Nanobody binding to a RelE family toxin

The site on this target, a RelE family toxin of a type II toxin-antitoxin system from Roseobacteraceae, poses a problem of mixed chemistry. Nonpolar side chains from helix and strand lie beside lysines, arginine and aspartate, so a binder must cover greasy surface while accommodating charges of both signs. All structures and outcomes here are computed predictions, not experimental measurements.

The target sequence is: MKFEILFRSAAMKQFQALSKTDQRLVAAKIDKLGEDASPAGSKKLKGHDSLWRIRSGSLRVVYLQPDSEGRIFILKIGNRGRIYRNL

The starting nanobody is: QVQLAETGGGLVQPGGARTLSCAASESILGFLFLGWYRQAPGKPRELVAEIIRRIGTNYGDSLKGRFTISRDNAANTVNLQMNNLAPEDTALYYCNADGHRGDRRYEYWGQGTQVTVSS

Numbering runs sequentially along each chain, without an antibody scheme. Each trial changes the parent sequence, meaning the best binder so far.

1. With p.Gly30Arg/p.Asn58Arg/p.Asp98Glu/p.Arg105Trp in place, the binder is predicted to underperform the parent sequence. In CDR2, Arg58 trades a hydrogen bond to target Gln16 for one to Gln23, but brings positive charge near target Lys20, a possible cost. In CDR3, Glu98 keeps the salt bridge to target Arg24 and Trp105 packs against that arginine, while Arg30 in CDR1 makes no steady contact.

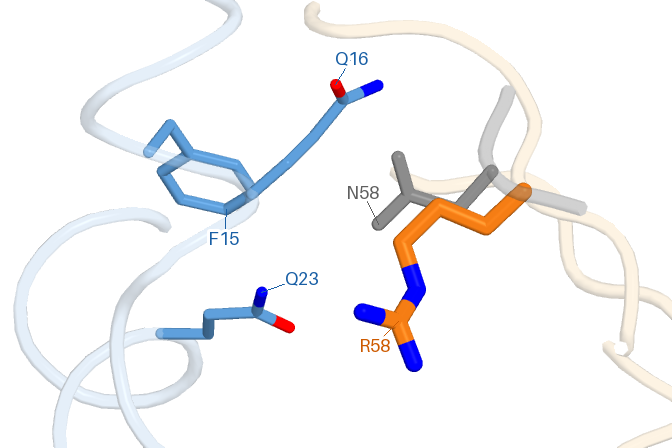
The p.Asn58Arg change near target Phe15, Gln16 and Gln23, with the old side chain gray, the new one orange and target residues blue. The close-ups each come from a single predicted structure, whose polar contacts are dashed; the text goes by what most predictions agree on, which may be fewer bonds.

2. As for p.Leu32Pro/p.Glu50Pro/p.Arg53Gly/p.Arg105Ser, the binder ends up with far worse predicted binding and no reliable placement. In the parent, Leu32 of CDR1 covers target Ala27, Ala28 and Asp31, while Glu50 and Arg53 of CDR2 pair with target Lys20 and Asp31. Those side chains all go, and the prolines may also distort the backbone.

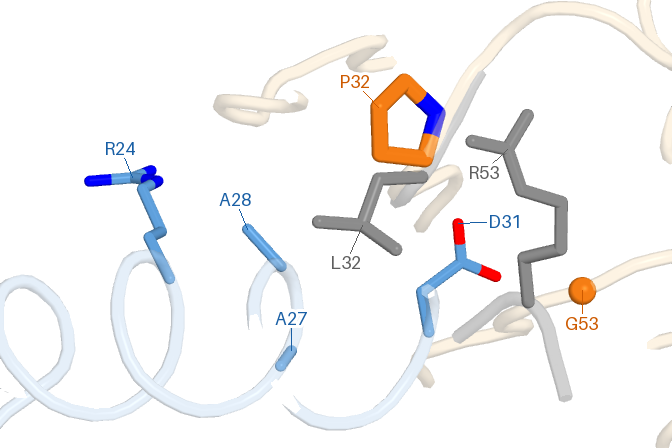
The p.Leu32Pro/p.Arg53Gly changes, overlaid on the parent's pose, with target Arg24, Ala27, Ala28 and Asp31.

3. Introduced into the binder, p.Glu107Asp gives a predicted affinity that is roughly conserved. The shorter CDR3 acid loses its salt bridge to target Arg24, which suggests this pairing is dispensable, perhaps because binder Asp98 also serves that arginine. The parent keeps Glu107.

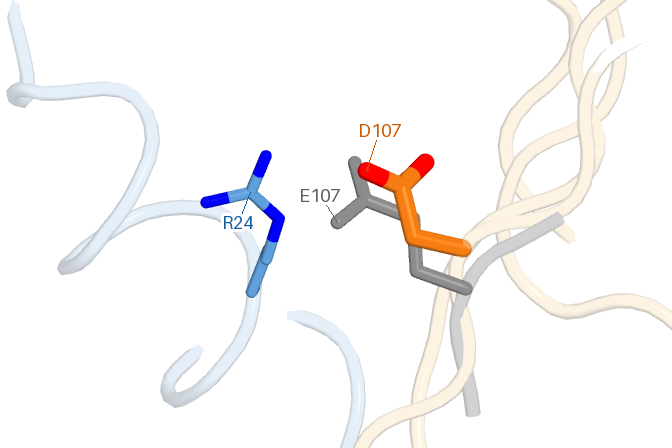
The p.Glu107Asp change beside target Arg24.

4. Consider p.Leu32Val/p.Arg54Tyr/p.Asp98Glu/p.Glu107Ser, which greatly worsens predicted binding and leaves the pose uncertain. Tyrosine cannot reproduce the salt bridges from Arg54, in CDR2, to target Asp31 and Glu35, and valine has less reach than Leu32. Both binder acids facing target Arg24 change too, so the blame cannot be assigned.

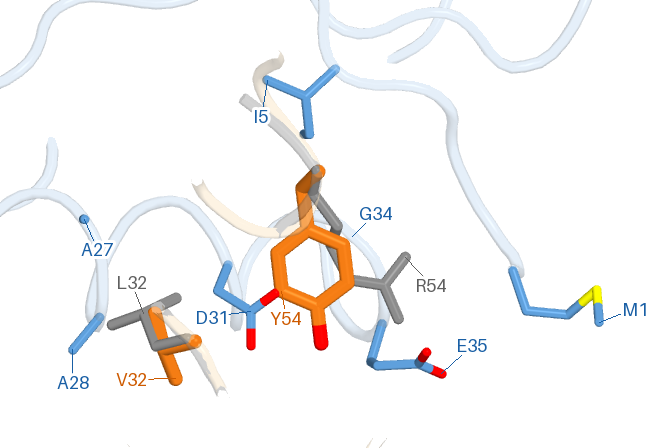
The p.Arg54Tyr/p.Leu32Val changes, overlaid on the parent's pose, with target Ile5, Ala27, Ala28, Asp31 and Glu35.

5. Of the two, the parent sequence and the p.Glu50Tyr/p.Ile52Leu/p.Arg105Ser variant, the better predicted binder is the parent, by far. The variant finds no dependable pose. It removes the acid paired with target Lys20 and reshapes the CDR2 side chain resting on target Phe15; either could outweigh any relief from removing binder Arg105 from beside target Arg24.

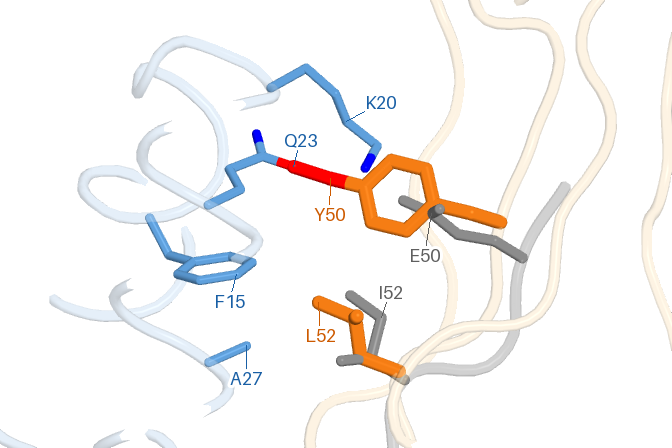
The p.Glu50Tyr/p.Ile52Leu changes with target Phe15, Lys20, Gln23 and Ala27.

6. With p.Glu50Arg/p.Ile52Phe/p.Asp98Asn in place, the binder is expected to fall far short of the parent, and its docking is unresolved. The charge that faced target Lys20 is reversed, an acid facing target Arg24 is neutralized, and a bulky ring replaces the isoleucine against target Phe15. Repulsion and crowding are both plausible.

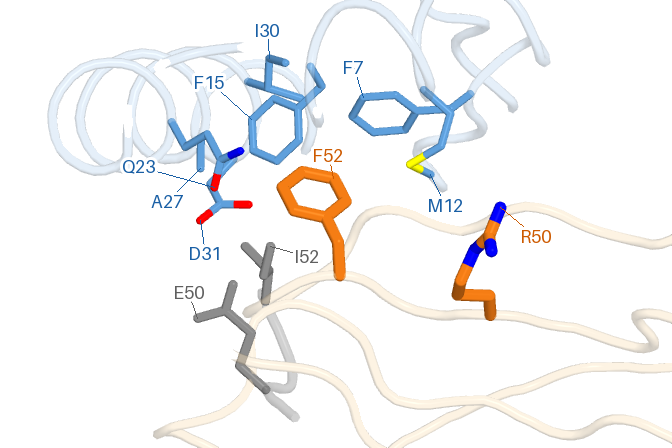
The p.Ile52Phe/p.Glu50Arg changes with target Phe7, Met12, Phe15, Gln23 and Ala27.

7. As for p.Phe33Met/p.Arg53Phe/p.Ile55Glu/p.Asp98Asn, modelled binding ends up much weaker, with no trustworthy pose. Ile55 of CDR2 normally sits among target Phe7, Phe15, Ala27 and Ile30, where burying a carboxylate should be expensive. The binder also gives up the Phe33 ring on target Lys20, Arg24 and Ala27, and the charges at positions 53 and 98.

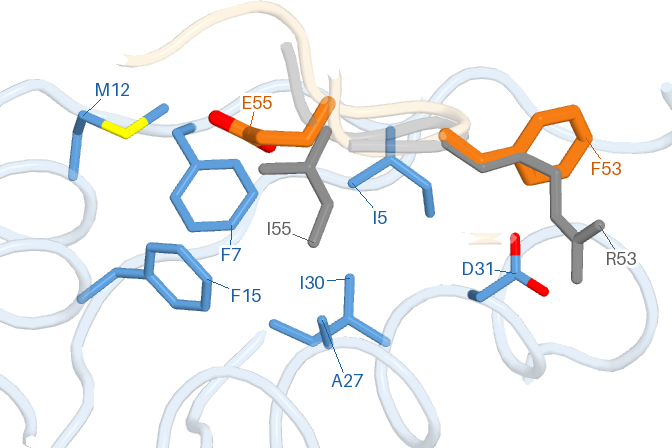
The p.Ile55Glu/p.Arg53Phe changes, overlaid on the parent's pose, with target Phe7, Phe15, Ala27, Ile30 and Asp31.

8. Introduced alone, p.Asn58Val leaves predicted affinity about the same. Valine packs against target Gln16 where asparagine made a hydrogen bond, while binder Phe33 gains contact with target Gln23 and binder Tyr37 hydrogen-bonds to target Lys20. The original bond seems replaceable, but the change is not kept.

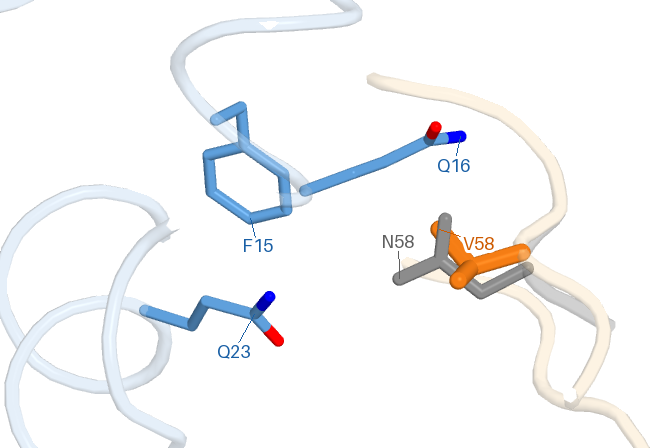
The p.Asn58Val change with target Phe15, Gln16 and Gln23.

9. Consider p.Gly30Lys/p.Arg54Ser/p.Asn58Gln/p.Asp98Leu, which improves predicted binding and becomes the parent sequence. Ser54 gives up the salt bridges to target Asp31 and Glu35, yet still packs on target Ile5 and Asp31 and hydrogen-bonds to the latter. Leu98 replaces a salt bridge to target Arg24 with packing, and binder Arg105 stops packing there. Gln58 bonds to target Gln23, and Lys30 has no steady partner. Exposed ion pairs often repay little of their desolvation cost, which may explain why these can go, though no change is isolated.

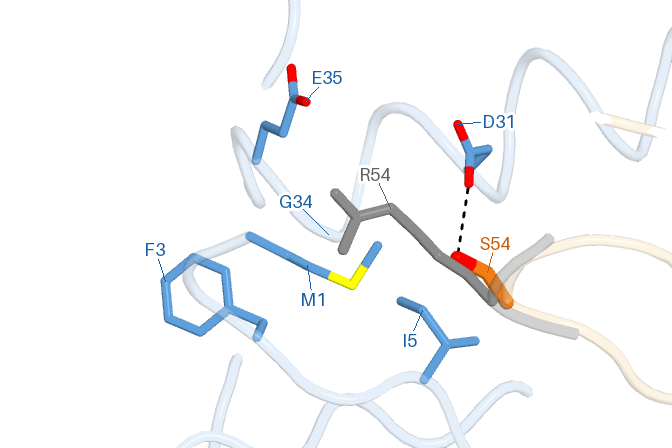
The p.Arg54Ser change with target Ile5, Asp31, Gly34 and Glu35.

10. Between the new parent and the p.Phe33Leu/p.Glu50Thr/p.Arg53His/p.Ser54Lys variant, the prediction strongly favors the parent. The variant cannot be placed with confidence. It loses the ring over target Arg24 and Ala27 and the acid for target Lys20, while mostly neutral histidine is a poor partner for target Asp31. Restoring positive charge at binder position 54 evidently does not compensate.

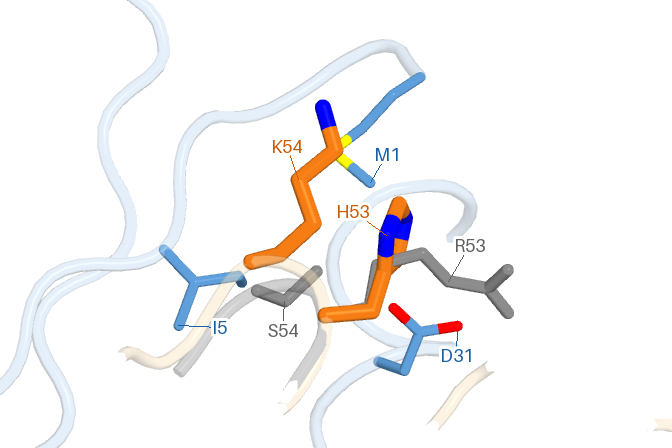
The p.Ser54Lys/p.Arg53His changes, overlaid on the parent's pose, with target Met1, Ile5 and Asp31.

11. With p.Leu32Ile/p.Gln58Asp/p.Glu107Arg in place, the binder is predicted to underperform the parent badly, without a settled pose. Arg107 would present a like charge to target Arg24, a harsher change than the shortening in trial 3. The binder's packing on target Ala27 and Ala28 and its hydrogen bond to target Gln23 may suffer as well.

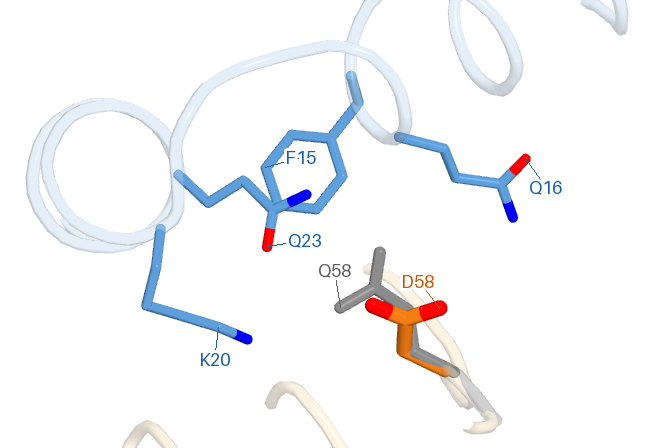
The p.Gln58Asp change, overlaid on the parent's pose, with target Phe15, Gln16, Lys20 and Gln23.

12. As for p.Arg105Phe, the binder ends up with far better predicted binding, and the change is carried forward. Arg105 only grazed target Arg24 and Leu25; phenylalanine packs on both and on Ala28, while binder Phe33 picks up target Gln23. The gain probably comes from covering nonpolar helix surface and removing a positive charge near another. Tryptophan here in trial 1 packed only on target Arg24, and came with other changes.

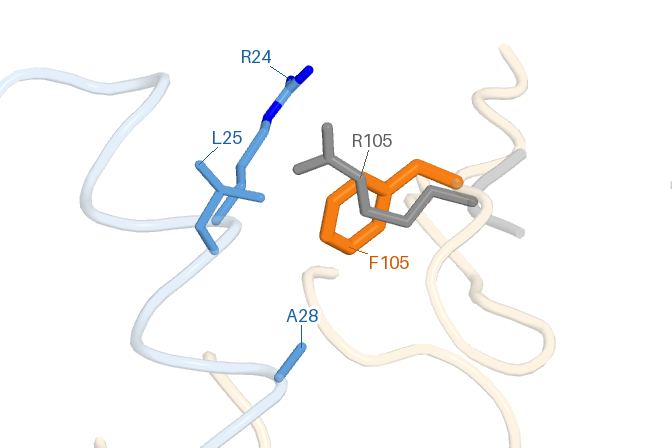
The p.Arg105Phe change with target Arg24, Leu25 and Ala28.

13. Introduced together, p.Arg53Lys/p.Ile55Val/p.Gly102Leu give an improved predicted affinity, making this the parent sequence. Lys53 preserves the packing and salt bridge with target Asp31, Val55 touches the same target Phe7, Met12, Phe15 and Ala27 as isoleucine did, and Leu102 in CDR3 makes no steady contact. The contacts do not explain the gain.

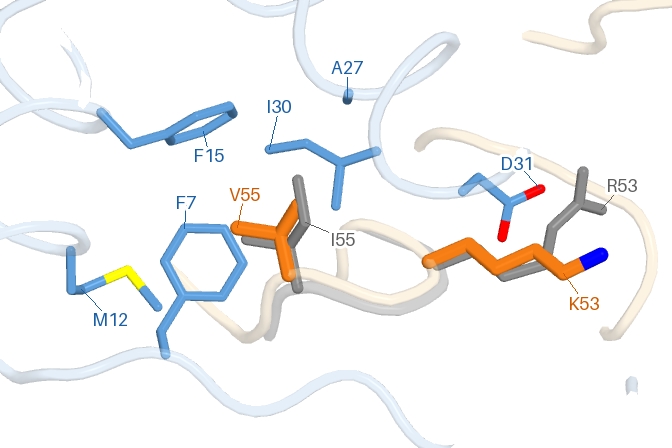
The p.Ile55Val/p.Arg53Lys changes with target Phe7, Met12, Phe15, Ala27 and Asp31.

14. Consider p.Ile52Leu, which sharply worsens predicted binding. Leucine still packs on target Phe15, and binder Tyr37 gains a hydrogen bond to target Lys20, so the contacts do not account for the loss. Isoleucine's beta-branched shape may fit better or steady CDR2. This change may also have contributed in trial 5.

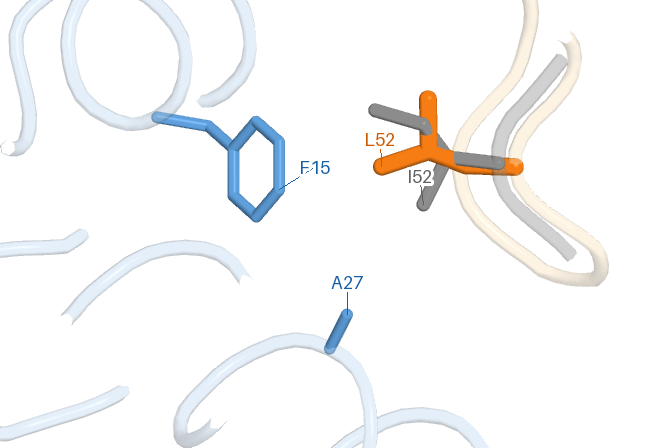
The p.Ile52Leu change with target Phe15 and Ala27.

15. Of the parent and the p.Thr57His/p.Gln58Ser/p.Leu98Gln/p.Phe105Ser variant, the parent is by far the better predicted binder. The variant has no convincing pose. Polar residues replace the CDR3 side chains covering target Arg24, Leu25 and Ala28, a likely cost given trial 12. Ser58 is probably too short to reach target Gln23, while Thr57 only brushed target Gln16.

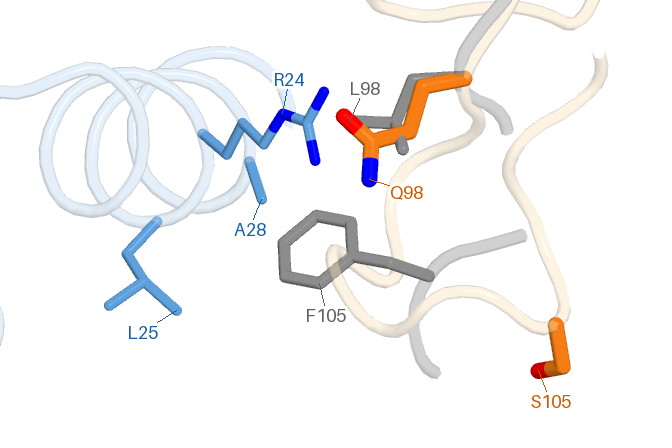
The p.Phe105Ser/p.Leu98Gln changes, overlaid on the parent's pose, with target Arg24, Leu25 and Ala28.

16. With p.Val55Leu in place, the binder is predicted to underperform the parent. Leucine retains target Phe7, Phe15 and Ala27 but exchanges Met12 for Ile30. The starting isoleucine had those same neighbors, so shape may matter more than the exchange: valine and isoleucine both branch next to the backbone, and leucine does not.

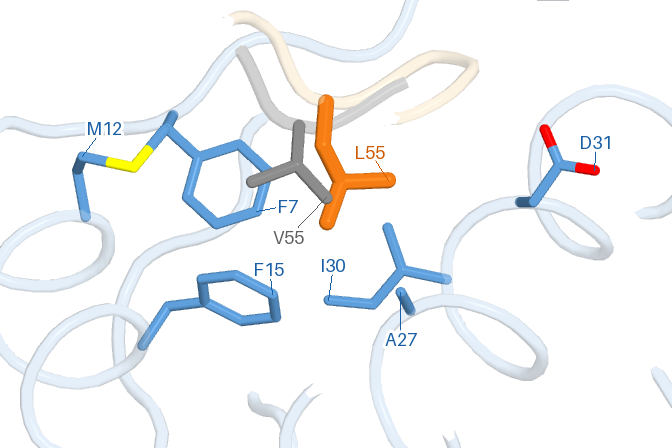
The p.Val55Leu change with target Phe7, Met12, Phe15, Ala27 and Ile30.

The best design is that of trial 13, which includes the changes from trials 9 and 12. It has a confidently modelled interface and is predicted to bind far better than the start.

Its sequence is: QVQLAETGGGLVQPGGARTLSCAASESILKFLFLGWYRQAPGKPRELVAEIIKSVGTQYGDSLKGRFTISRDNAANTVNLQMNNLAPEDTALYYCNALGHRLDRFYEYWGQGTQVTVSS

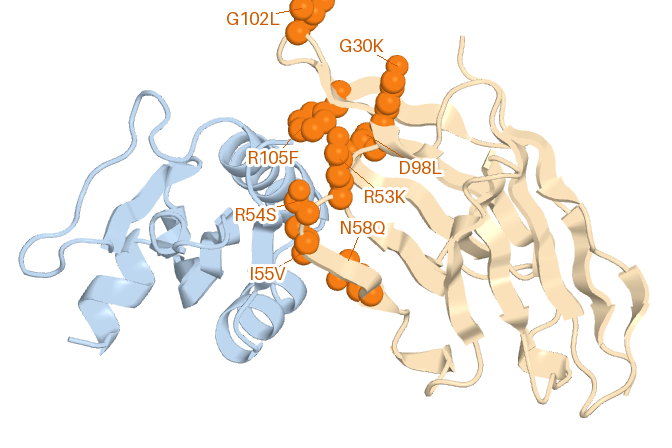
The final complex, with the target pale blue, the binder pale orange and side chains differing from the start as orange spheres.

For this target, the predictions favor well-fitted nonpolar side chains. The clearest preferences are binder Phe105 over target Arg24, Leu25 and Ala28, Ile52 against target Phe15, and a compact beta-branched residue at 55 in the patch around target Phe7, Met12 and Phe15. Binder Leu32, Phe33, Leu98 and His100 extend the cover across target Arg24, Ala27 and Ala28.

Around this packing, the favored design pairs binder Glu50 with target Lys20, Lys53 with target Asp31, and Asp103 with target Lys32. Every variant replacing binder Leu32, Phe33 or Glu50 loses its pose, though none tests them singly. Binder position 54 can be small and polar, 58 accepts several neutral side chains, and the salt bridge from 107 appears optional. The predictions argue against leucine at binder positions 52 and 55 and, less directly, against burying an acid at 55 or aiming positive charge at target Lys20 and Arg24.